A protein surface that mixes nonpolar side chains with charged ones poses two problems at once: a binder must cover the former while compensating the latter for any water they lose. The site considered here, on a bacterial DUF1822 domain-containing protein, is such a surface, and its partner is a 63-residue minibinder. All structures are computer models, and every effect on binding is predicted from them rather than measured.

Target sequence: MKPKFATLEAWQRAEILMQPAFIRVIDNLRKQLDQSSWKGTYRDVPVWKDDTPEAVKATVTQLQEQLQTAPPDQAAEIQQTLSQLPSPHPGYELCLEQDDRQVTIDLWELCYKVCFNQQDDSQPVEVDLSLFDETGDVDWNRLDDKTKQLVEQIFATLPSGIE

Starting binder: SFEDRWKKWEKRFKDLYKSIKFAKKLRKNGSGGSTSDEFLKKLYKAFDELWEEGIALFKELFQ

The predicted pose of the binder on its target:
Amino acid sequence: MKPKFATLEAWQRAEILMQPAFIRVIDNLRKQLDQSSWKGTYRDVPVWKDDTPEAVKATVTQLQEQLQTAPPDQAAEIQQTLSQLPSPHPGYELCLEQDDRQVTIDLWELCYKVCFNQQDDSQPVEVDLSLFDETGDVDWNRLDDKTKQLVEQIFATLPSGIE
Amino acid sequence: SFEDRWKKWEKRFKDLYKSIKFAKKLRKNGSGGSTSDEFLKKLYKAFDELWEEGIALFKELFQ
Repeated sequence: MKPKFATLEAWQRAEILMQPAFIRVIDNLRKQLDQSSWKGTYRDVPVWKDDTPEAVKATVTQLQEQLQTAPPDQAAEIQQTLSQLPSPHPGYELCLEQDDRQVTIDLWELCYKVCFNQQDDSQPVEVDLSLFDETGDVDWNRLDDKTKQLVEQIFATLPSGIE
Repeated sequence: SFEDRWKKWEKRFKDLYKSIKFAKKLRKNGSGGSTSDEFLKKLYKAFDELWEEGIALFKELFQ
């Protein structure tokens, strides 16, 4: 599955709605997990453009690993090389586990469902304008209410206690 | 506690979001010129750093 949310930097600087939605999603997921028997694990899932060659992905990944332990002179050289290569966008998955059952939640995809009136997974449709107040600022109460409803529905639909 | 740390982080996030929106309104109204552009860039840098702190807090839930 290819995330449609690979423009985190653009959203952070241009729209700002996706970042507030993300923190509401995290907070609500935490609260739901605390009340459930599901265990959550987190992992970073880099999002590459579709046409990125595997050799390029491997090279970038190896350089990023080397950067973590590189001395300052080598780190600067690695960073310069990385700046000339494609970089993946940050992606985040929460894997929910219960016994032998496993469900994966893409956090940015959930933020899209909060922020936009979804009609088709292949294209963003329109911003949910009800999330803004009369002055055009984010309505934090409505954002929190919608996020809570979506997260609660996810947990209500998890396979649990099926007889 | 995590709850206290998360609440403090959320407040910092909301305050910075307000500052960015205010700075964008100043830029759109033409006040400040290059000074408002530089201020907005500093706010975006601070936003990126604050965001990384929030992600790190989130990851602690699963460590």

The binder presents two helices. The first lies along the target's P20, I23, D27 and W140, while the second reaches its F22, I26 and the strand residues Y42 and Y92. Each mutant is made from the working design, the best so far, and every change refers to a binder residue.

D48E, in the second helix, is predicted to be harmless but no improvement. Neither aspartate nor the longer glutamate keeps a steady contact with the target, and the starting binder remains the working design.

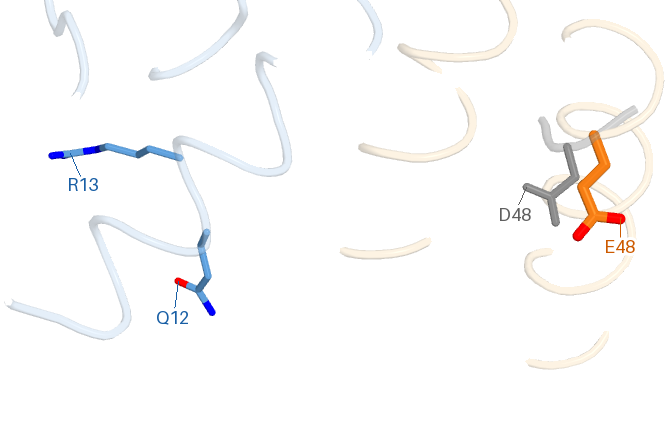
D48E is shown with target Q12 and R13, with the old side chain gray, the new one orange and target residues blue. The close-ups each come from a single predicted structure, whose polar contacts are dashed; some don't hold up in repeat predictions, and the text doesn't count them.

I55R/F62A, also in the second helix, is expected to hurt. The original I55 rests on target F22 and Y92, and F62 covers target L33, G40, T41 and L94; the mutant cannot be placed reliably. A charge in a nonpolar patch and the loss of a broad ring are both plausible causes, but cannot be separated.

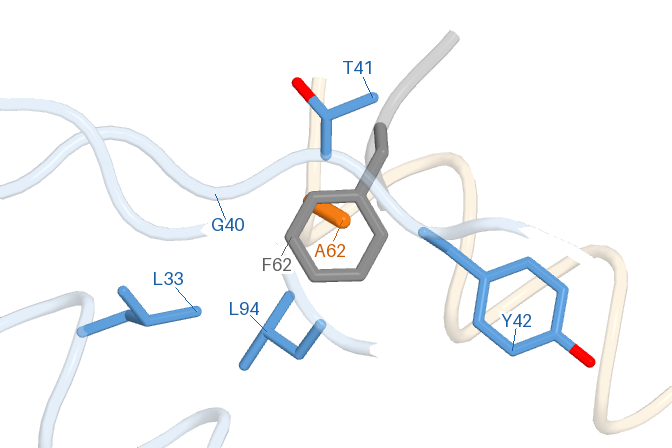
F62A is shown with target L33, G40, T41, Y42 and L94.

F58T underperforms in silico. This second-helix phenylalanine lies against target I26, Y42 and L107, and with threonine no dependable binding mode emerges. A small, partly polar side chain probably cannot fill that hydrophobic space.

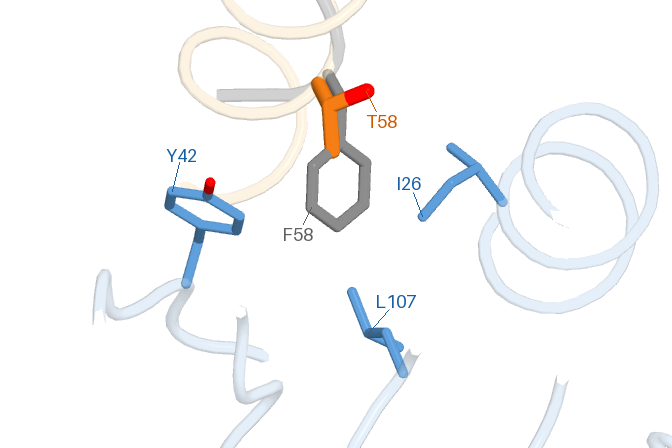
F58T appears beside target I26, Y42 and L107.

E10L/F58L is predicted to be harmful. It removes the acid through which E10, in the first helix, pairs with target R24, along with the ring facing target I26, Y42 and L107. The modelled complex is too uncertain to show what either leucine does, and either loss could be responsible.

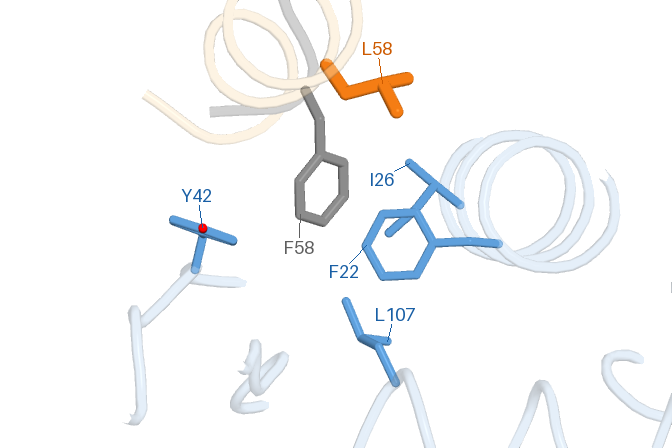
F58L is drawn with target F22, I26, Y42 and L107.

E3D/S19R, in the first helix, outperforms the working design in silico, and both changes are carried forward. The shorter aspartate keeps the glutamate's salt bridge to target R30, while binder position 19 has no persistent partner on the target as serine or arginine. These contacts do not explain the gain, and neither change can be credited alone.

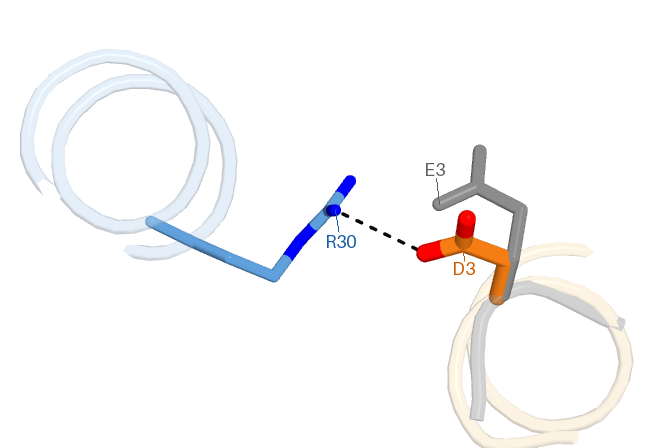
E3D is shown with target R30.

W6F/I55F is expected to hurt severely. In the working design, W6 of the first helix lies over target I23, I26 and D27 and hydrogen-bonds to D27, while I55 meets target F22 and Y92. The mutant has no trustworthy placement. Phenylalanine lacks tryptophan's hydrogen-bond donor at position 6 and may be too bulky at 55.

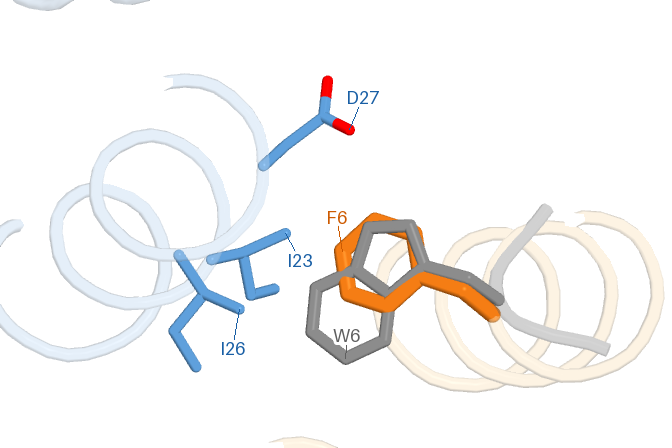
W6F appears with target I23, I26 and D27.

W6F alone is predicted to be harmful, though less so than the pair, suggesting that I55F adds a cost of its own. The smaller ring still touches target I23 and D27 but gives up I26 and the hydrogen bond. Elsewhere, binder K21 loses its hydrogen bond to the backbone of target G136, and binder F58 leaves target Y92, so the penalty may reflect a wider shift in fit.

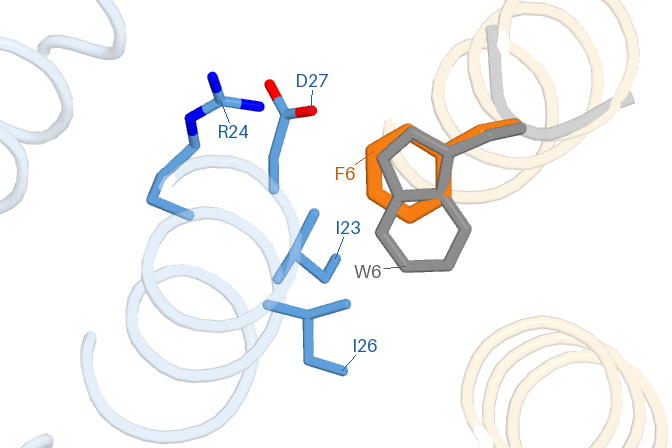
W6F is drawn beside target I23, R24, I26 and D27.

With K59Y, in the second helix, the binder underperforms in silico. Lysine lies against target Y42 and forms a salt bridge with D44, whereas the tyrosine mutant yields no reliable complex. The likely cost is the positive charge, which a neutral ring cannot supply.

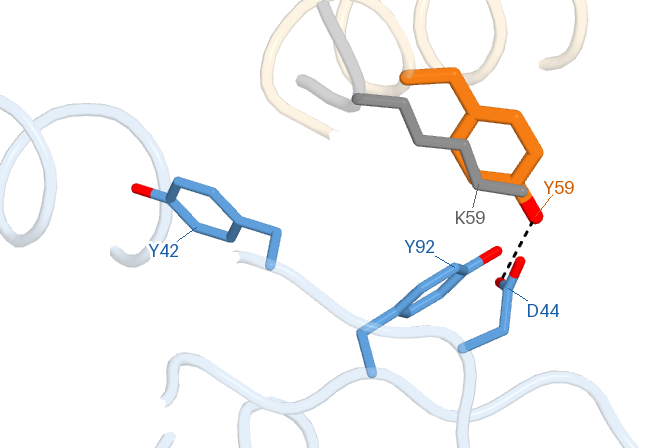
K59Y is shown with target Y42, D44 and Y92.

F13A/F47Q, with one change in each helix, is expected to hurt. F13 spans target Q19, P20, I23 and W140, of which alanine reaches only I23; position 47 touches target Q19 before and after. Binder Y17 also loses a hydrogen bond to the backbone of target I16, and binder F58 parts from target Y92. Reduced packing at 13 is the more visible explanation, although F47Q may contribute.

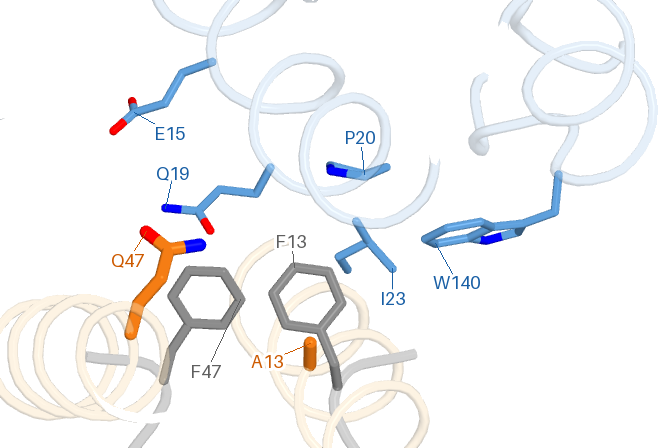
F13A and F47Q appear with target E15, Q19, P20, I23 and W140.

W6L is predicted to be helpful and enters the working design. Like phenylalanine, leucine keeps target I23 and D27 while losing I26 and the hydrogen bond, so those losses alone cannot explain the W6F result. Here the neighbours rearrange: binder W9 gains target Q19 and P20, E10 trades target I23 for W140 and moves clear of the like-charged D27, and F13 leaves target I23. Leucine may let the first helix settle more favorably.

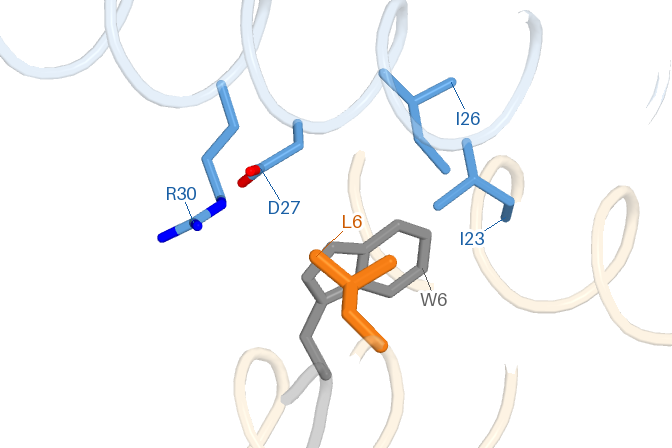
W6L is shown with target I23, I26, D27 and R30.

F13Y/I55M underperforms by a wide margin in silico. Beforehand, F13 contacts target I16, Q19, P20, V138 and W140, and I55 contacts target F22 and Y92; afterwards, the binder's position is unresolved. The added hydroxyl may fit poorly in this arrangement, or flexible methionine may be a poor substitute for branched isoleucine.

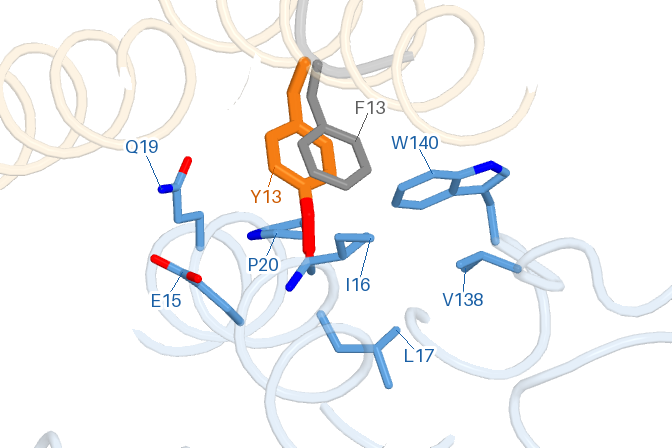
F13Y is drawn among target residues including I16, Q19, P20, V138 and W140.

L6W/F13Y is expected to help, and the pair is carried forward. The restored tryptophan adds target I26 to leucine's I23 and D27. Y13 hydrogen-bonds to target Q19 and packs against Q19, P20, I23 and W140, no longer reaching I16 or V138. Binder E10 and W51 gain target I23 and F62 gains target I26, while the contacts that W9 and E10 acquired with leucine disappear. Because this mutant differs from the earlier E3D/S19R design only by F13Y, tyrosine appears useful alongside W6 and I55, plausibly by adding a polar bond while retaining a ring.

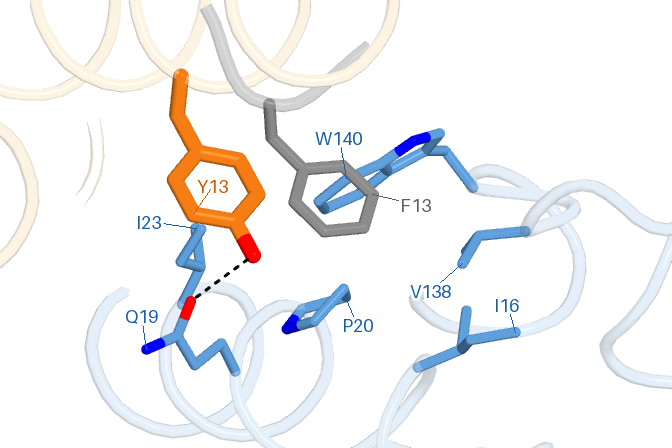
F13Y appears with target I16, Q19, P20, I23, V138 and W140.

F58I/K59R is predicted to be very harmful. Isoleucine retains the contacts of F58 with target F22, I26 and Y42 but misses Y92 and L107. Arginine preserves lysine's salt bridge to target D44 and contact with Y42, yet also loses Y92. Thinner packing here probably outweighs a hydrogen bond regained between binder W6 and target D27, though the share of each change is unknown.

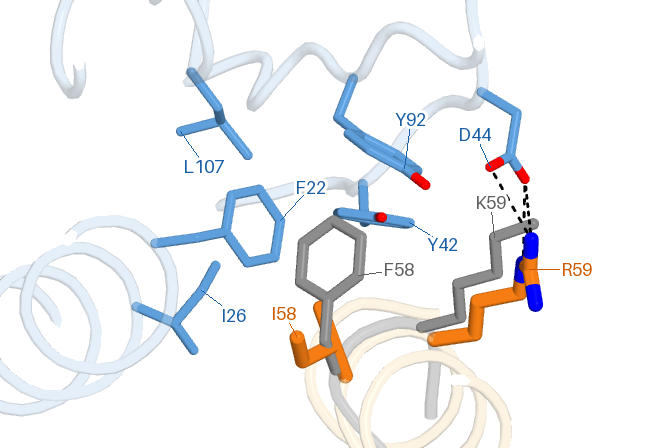
F58I and K59R are shown with target F22, I26, Y42, D44, Y92 and L107.

F2L, at the start of the first helix, is expected to make little difference and is not kept. Leucine drops the ring's contact with target R30, while binder F62 picks up that residue, perhaps in compensation.

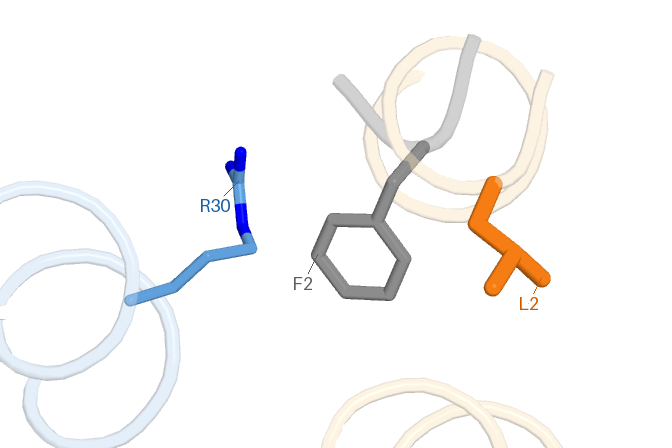
F2L is drawn with target R30.

W51N, in the second helix, greatly underperforms in silico. Tryptophan covers target Q19, F22 and I23, and with asparagine no convincing bound arrangement is found. A small polar amide presumably cannot replace the broad face of the indole.

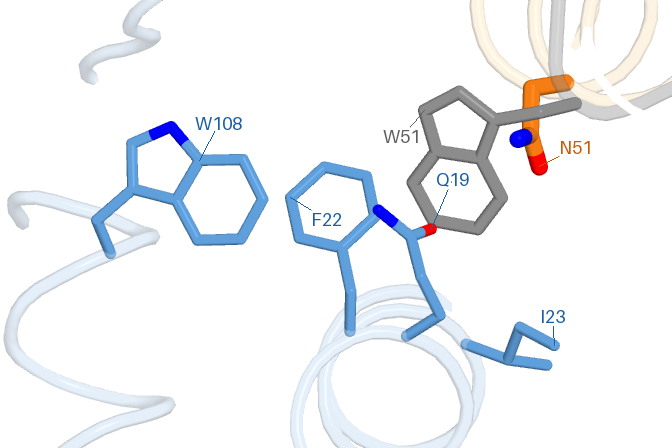
W51N appears beside target Q19, F22, I23 and W108.

K21N/F58T is expected to hurt badly. In the first helix, asparagine replaces lysine's salt bridge to target D137 with a hydrogen bond. T58 keeps target I26 and Y42 but loses F22, Y92 and L107, and binder K59 also leaves target Y92. The earlier result for F58T alone points to lost packing as part of the cause, and the missing charge may add to it.

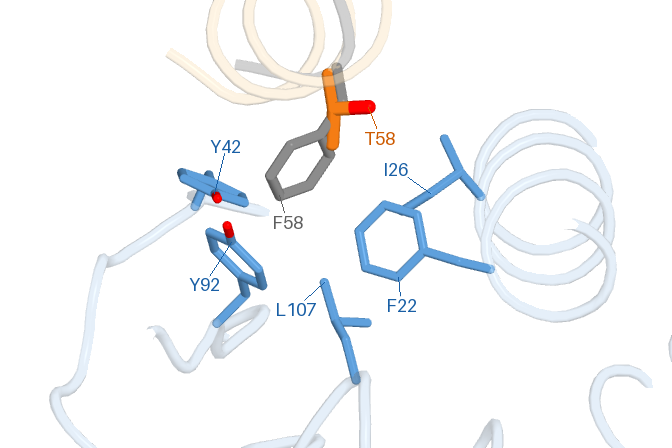
F58T is shown among target F22, I26, Y42, Y92 and L107.

The best design overall is the one produced by L6W/F13Y. Its net changes are E3D/F13Y/S19R, it far outperforms the starting binder in silico, and its interface is modelled with confidence.

Best binder: SFDDRWKKWEKRYKDLYKRIKFAKKLRKNGSGGSTSDEFLKKLYKAFDELWEEGIALFKELFQ

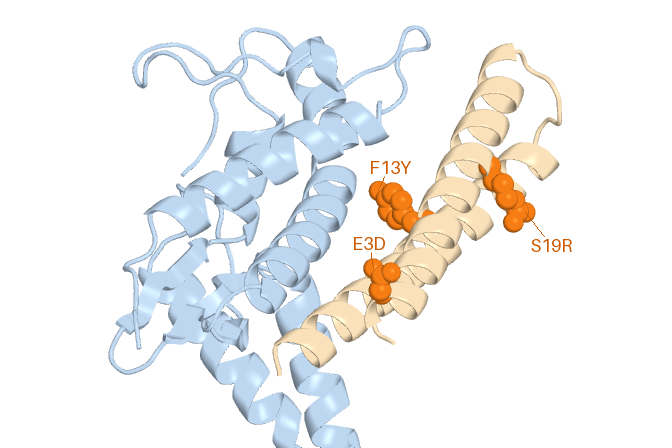
The whole final complex is shown with the target pale blue, the binder pale orange and side chains that differ from the start as orange spheres.

Against this target, the predictions favor large aromatic side chains on the binder's second helix: W51 over target Q19, F22 and I23, and F58 among target F22, I26, Y42, Y92 and L107. They also support keeping the branched I55 and aromatic F62, although these are altered only in pairs of changes. On the first helix, they favor a tyrosine at 13 that can hydrogen-bond to target Q19, together with tryptophan at 6. When 13 is phenylalanine, leucine at 6 is preferred to tryptophan, and phenylalanine at 6 is disfavored.

Around this core, the favored design pairs binder D3, E10, K21 and K59 with the oppositely charged target R30, R24, D137 and D44, respectively, with the most direct support for lysine at 59. Binder positions 2 and 48 tolerate the conservative changes tried. What the predictions advise against is shrinking the rings at 51 and 58, placing a bulky ring at 55, or exchanging the charge at 59 for an aromatic side chain.